# Editing a minibinder against a Bacteroides glycosyltransferase

Target, a Bacteroides glycosyltransferase (possibly a single domain): MANNLKLLIDSAKILQNNSVQVLIYGDGEDRAFLEHYCEEQQITNVKFKAKWTSPEYVPYILSKADVNALNYSTNFGKYGGSMNKMFLGLASGKPLCCNVGMPYSIILEEGVGIDCKLTDPQDYAAAILSLKNLPSDEYQTICNKAKKAAEKYDYAKLCVKFKDVCNL

Starting minibinder: MALIVFDPDGEDFEYEYDEDVDENNPNPAQLAAYQLAYSIAKRRGNEEGIARLRAEYRKMQAQ

A model of the two together, with the target as the first chain:
Amino acid sequence: MANNLKLLIDSAKILQNNSVQVLIYGDGEDRAFLEHYCEEQQITNVKFKAKWTSPEYVPYILSKADVNALNYSTNFGKYGGSMNKMFLGLASGKPLCCNVGMPYSIILEEGVGIDCKLTDPQDYAAAILSLKNLPSDEYQTICNKAKKAAEKYDYAKLCVKFKDVCNL
Amino acid sequence: MALIVFDPDGEDFEYEYDEDVDENNPNPAQLAAYQLAYSIAKRRGNEEGIARLRAEYRKMQAQ
Repeated sequence: MANNLKLLIDSAKILQNNSVQVLIYGDGEDRAFLEHYCEEQQITNVKFKAKWTSPEYVPYILSKADVNALNYSTNFGKYGGSMNKMFLGLASGKPLCCNVGMPYSIILEEGVGIDCKLTDPQDYAAAILSLKNLPSDEYQTICNKAKKAAEKYDYAKLCVKFKDVCNL
Repeated sequence: MALIVFDPDGEDFEYEYDEDVDENNPNPAQLAAYQLAYSIAKRRGNEEGIARLRAEYRKMQAQ
């Protein structure tokens, strides 16, 4: 499976002079290759962070972003795990940027960011830049909508309930 | 601007998705929360916990 992080990294390269920094967490199968690729291409606005993050720290990390990305392969369908990151992103109160164009997108329905099929680095960079260029009041409106959407779906309480059910 | 991404292939745990549950749900958070708990229970070999999770999910889904 072609890993679509390279697409995001190529998009970040386009944005090197636009004060955009991309922080990548996780230990995907291509991480070593992508770290080397950034060195070869002199891409300086991409940082590779912790390979593994304890689940209780993920909300804190997401709260430090200006935008949280949901970046999936183009063959990616609907998965429970991908929805988990989306709900955690909503709870962070930050705009979301998703590269797949999900059918019945909660991101679009709730007005909390961008969700469209992004297969070209220029298009992806333009999407990121459009969020960066939001006037402060429009940015804040999206953040408020994200927090409200997170409360609407009651994800945190549901997680607690299921943990209690399985004796966690 | 700081943009953060968690690589889906390098998520903090390997996801054990339960394909046997009905994915139709007017509240998609119920399915997502269920699948997270299922994945944790499956990794731990907690089959009794999985049975309880499925029963609770179906109950919520039926209202």

All structures and binding effects described here are computed, not measured.

## E56W

Q: Binder E56, in the second helix, lies against target K161, F162 and V165 and forms a salt bridge with K161. What does tryptophan do here?

A: The edit is predicted to be strongly deleterious, and the starting design remains the current lead. No reliable binding arrangement emerges. Tryptophan cannot form the salt bridge and may be too bulky.

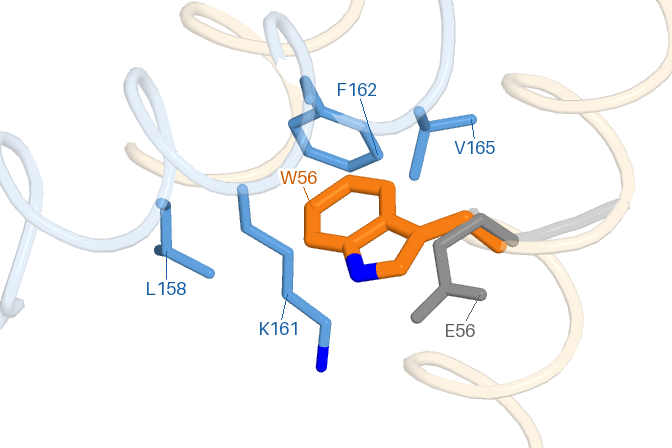
E56W overlaid on the earlier design's pose near target K161, F162 and V165, with the old side chain gray, the new one orange and target residues blue. Here and below, any dashes link polar atoms that lie close in one sampled model; the description keeps to bonds found in a majority of the models.

## A33E

Q: Binder A33, in the first helix, nestles among target Y155, L158, C159 and F162. How does glutamate fare?

A: The calculation strongly disfavors it and cannot place the binder with confidence. A larger, charged side chain probably suits this close, hydrophobic site poorly.

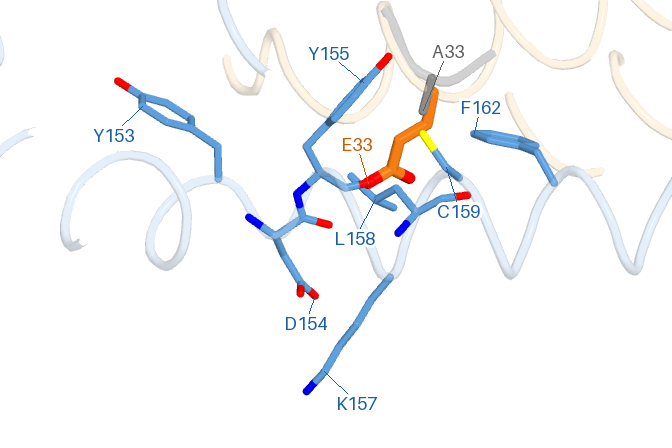
A33E overlaid on the earlier design's pose near target Y155, L158, C159 and F162.

## A33P

Q: What about proline in place of the same alanine?

A: This variant is also predicted to bind far more weakly, with no dependable placement. Proline is nonpolar, but it lacks the backbone NH used in helical hydrogen bonding and may distort the helix.

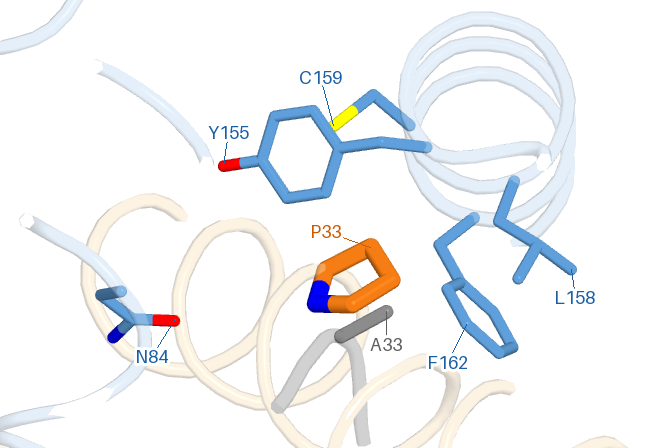
A33P near target Y155, L158, C159 and F162.

## A2R, F6I and Y34F

Q: In the binder's first strand, A2 makes backbone hydrogen bonds with target D66 and V67, while F6 touches target Y25, V58, I61 and L62. Binder Y34 meets target F162. What follows from changing all three?

A: The combination is predicted to be neutral and is not kept. R2 adds contacts with target L23, K64 and A65, I6 retains only V58 and L62, and F34 still meets F162. Gains and losses may cancel.

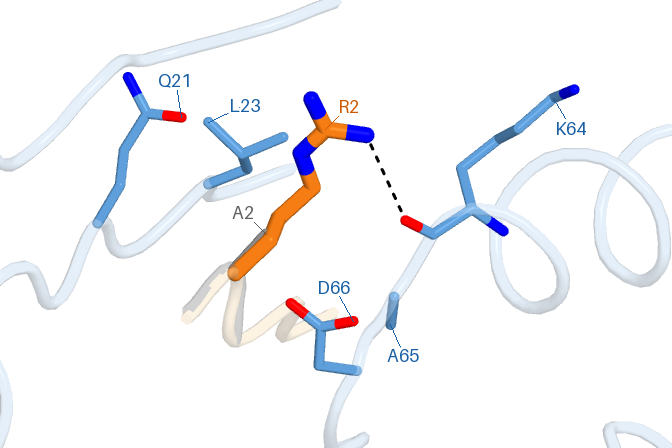
A2R near target L23, K64, A65 and D66.

## A2L

Q: Binder A2 holds target D66 and V67 through its backbone. What does leucine alone change?

A: It is predicted to improve binding, and this variant becomes the current lead. L2 keeps the hydrogen bonds and rests against target Q21, L23 and A65. The likely benefit is nonpolar surface buried beside the paired strands.

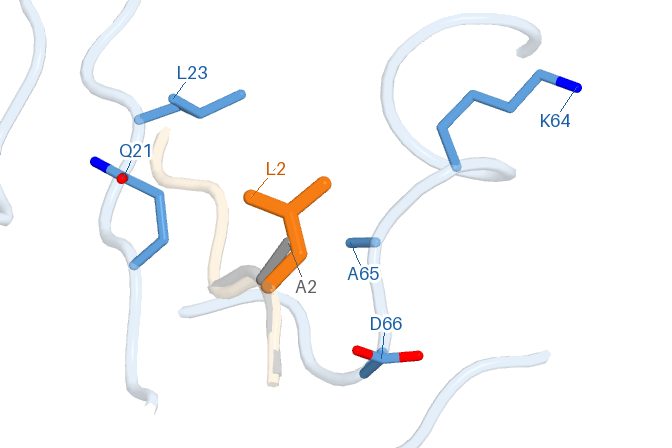
A2L near target Q21, L23, A65 and D66.

## A29F

Q: Binder A29, early in the first helix, faces target F87, Y153 and Y155. How does another aromatic ring fare among them?

A: It is expected to reduce affinity. F29 keeps those neighbors and reaches target M83 and I106, while binder P28 loses target Y153. The added contacts do not explain the decline, though the ring may hinder the helix from seating closely.

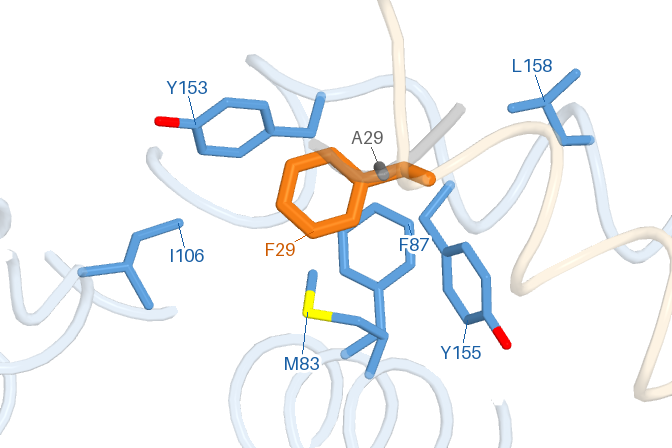
A29F near target M83, F87, I106, Y153 and Y155.

## I4V, N27H and A29G

Q: Binder I4 pairs with target V67 and A69 and touches L23, Y25, I61 and A65. Binder loop residue N27 grazes target Y153 and L158, and binder A29 faces F87, Y153 and Y155. What do these edits do together?

A: They are predicted to impair binding severely, leaving the binder's position uncertain. Valine and glycine remove nonpolar surface, and glycine can loosen a helix, but no single edit can be blamed.

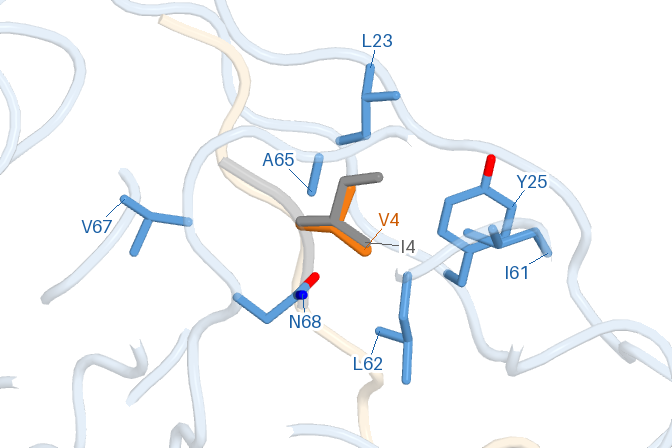
I4V near target L23, Y25, I61 and A65.

## E11D, D12V and L31F

Q: Binder loop residue D12 forms a salt bridge with target K85, while binder E11 and L31 have no lasting target contact. What is the effect of replacing them?

A: The variant is disfavored by the calculation. V12 loses the salt bridge, and D11 and F31 merely brush target D27 and G80, respectively. The lost charge pair is a plausible cause, though untested alone.

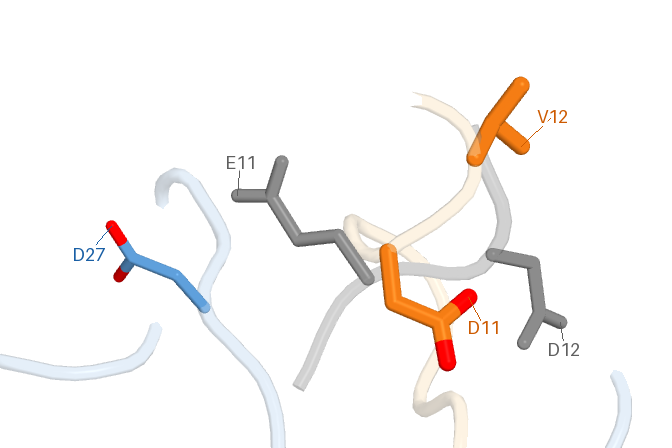
D12V and E11D near target D27, with the old binder overlaid on the new pose.

## F6I, A37F and A41L

Q: In the current lead, binder F6 touches target Y25, T53 and V58. In the binder's first helix, A37 only grazes target F162 and L168, and A41 grazes C166. How does this set fare?

A: It is predicted to be beneficial, and all three edits join the current lead. F37 lies against target C159, F162, K163 and L168, L41 against C166 and L168, and I6 against Y25, V58 and L62. The larger helix residues plausibly fill space that alanine leaves empty, although the contributions cannot be separated.

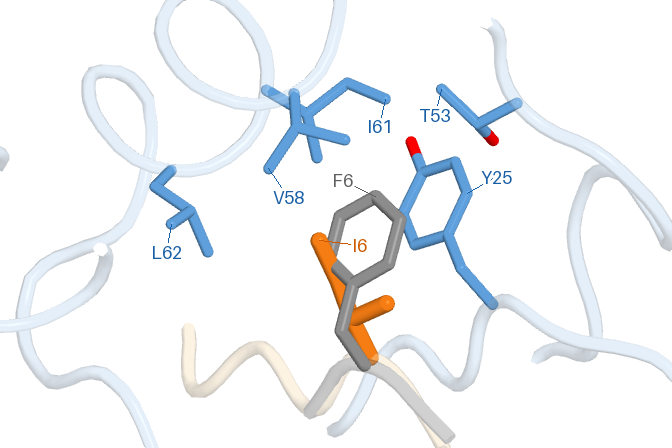
F6I near target Y25, V58 and L62.

## L3R

Q: Binder L3 pairs through its backbone with target Q21 and L23 and touches V22, A69 and I128. What happens with arginine?

A: Predicted binding is essentially unchanged, so leucine stays. R3 instead pairs with target D66 and V67, and binder L2 pairs with S19. The strand appears to slide by one residue, which may spare arginine from occupying leucine's hydrophobic site.

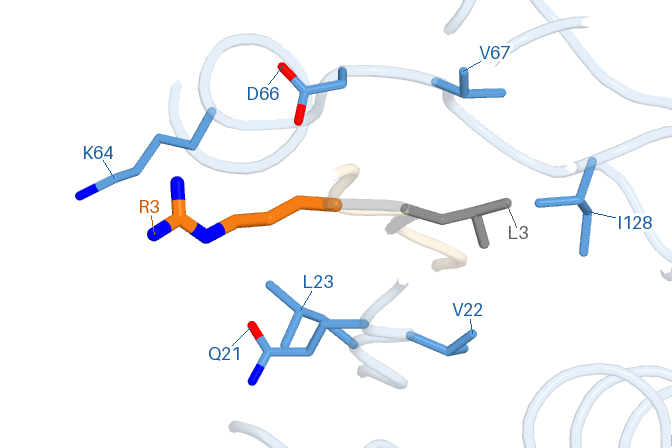
L3R near target Q21, L23, D66 and V67.

## L3E, A32D and Y57I

Q: Binder L3 sits by target V22, A69 and I128, binder A32 touches target F87, and binder Y57 skims target F162. What do two acids and an isoleucine bring?

A: The variant is expected to reduce affinity sharply. The binder shifts, with E3 pairing with target D66 and V67. D32 trades F87 for hydrogen bonds to target M83 and Y155, and I57 loses touch with the target. Burying aspartate may be costly, but its effect is not isolated.

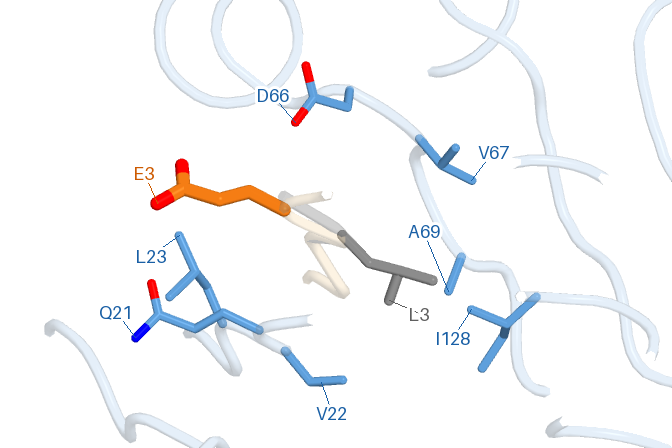
L3E near target Q21, L23, D66 and V67.

## V5H

Q: Binder V5 pairs with target L23 and Y25, and its side chain touches target L8 and I24. How does histidine compare?

A: This variant is predicted to bind more tightly and becomes the current lead. H5 keeps the pairing, contacts target L5, A69 and N71, and hydrogen-bonds to K85 and the N71 backbone. Binder D9 also gains a hydrogen bond to target N84. Histidine seems suited to a site offering both nonpolar and polar partners.

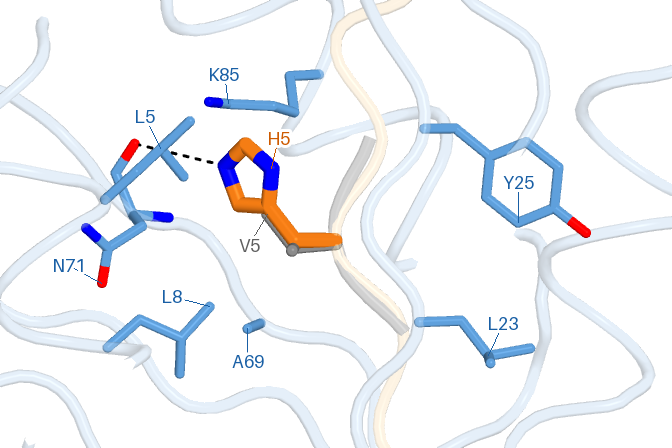
V5H near target L5, A69, N71 and K85.

## M1R

Q: Binder M1 pairs with target S19 and Q21 and rests on V67 and K132. What does arginine do at this strand end?

A: It is predicted to be deleterious. R1 makes only a hydrogen bond to target Q21, and binder L2 loses its pairing with target V67. Methionine's nonpolar chain probably anchors the strand better than a positive charge near K132 would.

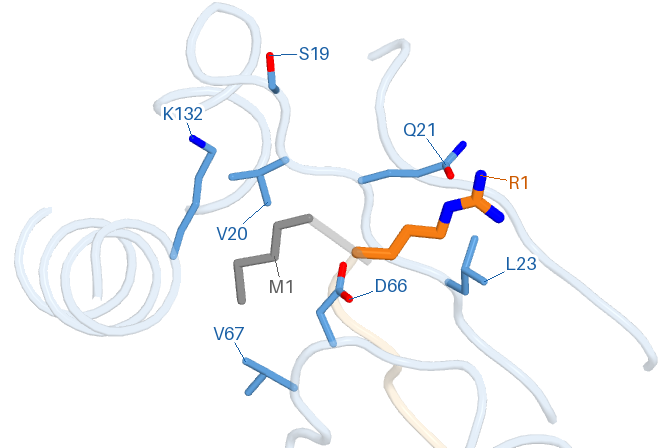
M1R near target S19, Q21, V67 and K132.

## E56D

Q: In the current lead, binder E56 lies along target K161, F162 and V165. What if it keeps its charge but becomes shorter?

A: Aspartate is strongly disfavored by the calculation. D56 forms a salt bridge with target K161 and touches V165, but both it and binder Y57 lose target F162. Charge alone therefore seems insufficient. Taken with E56W, this suggests that glutamate's length and slim shape matter.

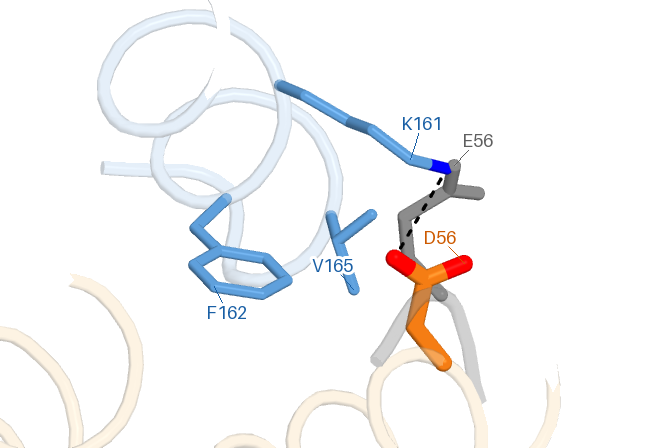
E56D near target K161, F162 and V165.

## L3S, I6A and Y17L

Q: Binder L3 touches target V22, V67, A69 and I128, binder I6 touches target Y25, T53, V58, I61 and L62, and binder Y17 meets target K78. How do smaller residues fare?

A: Together they are predicted to impair binding. The binder shifts, with S3 bonding to target D66 and V67, A6 pairing with L23 and Y25, and L17 only skimming K78 to G80. Lost hydrophobic packing is a likely cause, since L3R shows similar strand slippage without a predicted penalty.

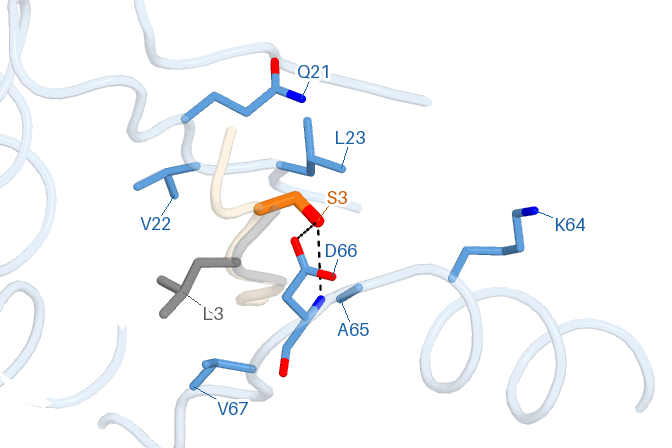
L3S near target Q21, L23, D66 and V67.

## Q35R

Q: Binder Q35, in the first helix, has no persistent target contact. What does arginine change?

A: The edit is predicted to be neutral and is not adopted. R35 just reaches target G81, probably too lightly to matter.

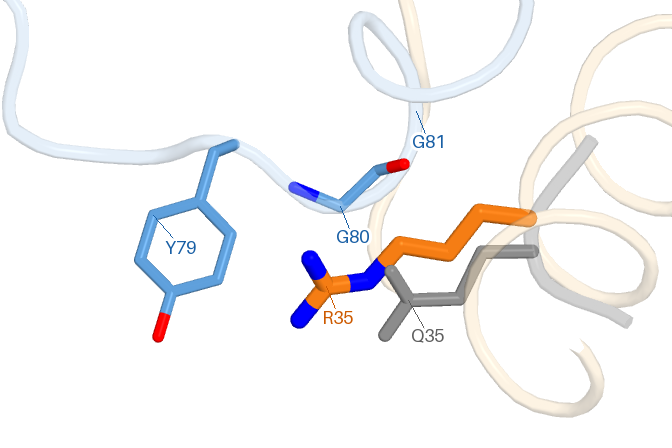
Q35R near target Y79, G80 and G81.

## L41K

Q: Binder L41 rests against target C166 and L168. What is the effect of lysine?

A: The variant is predicted to bind much more weakly, and no trustworthy complex emerges. A charged amine is presumably a poor match for these nonpolar neighbors.

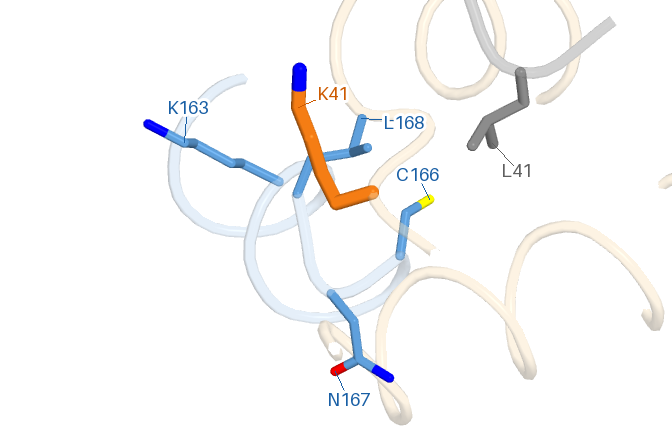
L41K overlaid on the earlier design's pose near target C166 and L168.

## What this target wants from a binder

The best design carries A2L, V5H, F6I, A37F and A41L. It is predicted to bind far more tightly than the starting design, with a confidently modelled interface.

Final minibinder: MLLIHIDPDGEDFEYEYDEDVDENNPNPAQLAAYQLFYSILKRRGNEEGIARLRAEYRKMQAQ

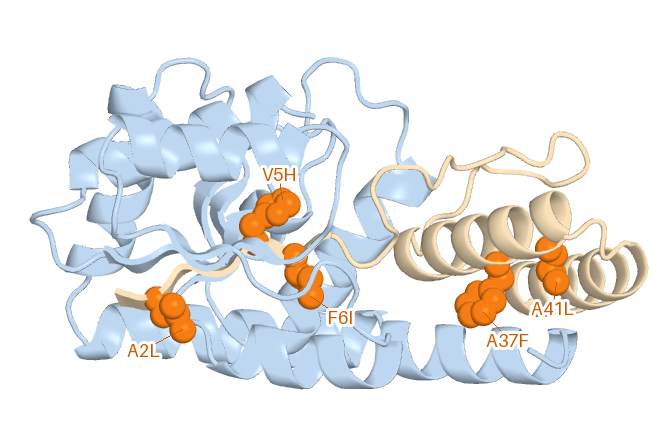
The final complex, with the target pale blue, the binder pale orange and side chains that differ from the start as orange spheres.

The predictions favor a binder strand that pairs with target S19 to Y25 on one side and D66 to A69 on the other. Nonpolar side chains suit binder positions 1, 2, 4 and 6, although the evidence for 4 and 6 comes from combined edits. Position 3 accepts leucine or, with altered pairing, arginine. At position 5, histidine is favored, reaching target N71 and K85.

Along the binder's helices, the predictions favor alanine at 29 and 33, close to target Y155. The best design places larger hydrophobic residues at 37 and 41, against the target's F162 to L168 surface. Glutamate is preferred at 56, beside target K161, F162 and V165.

The calculations argue against arginine at binder position 1, a bulky ring at 29, glutamate or proline at 33, lysine at 41, and tryptophan or aspartate at 56.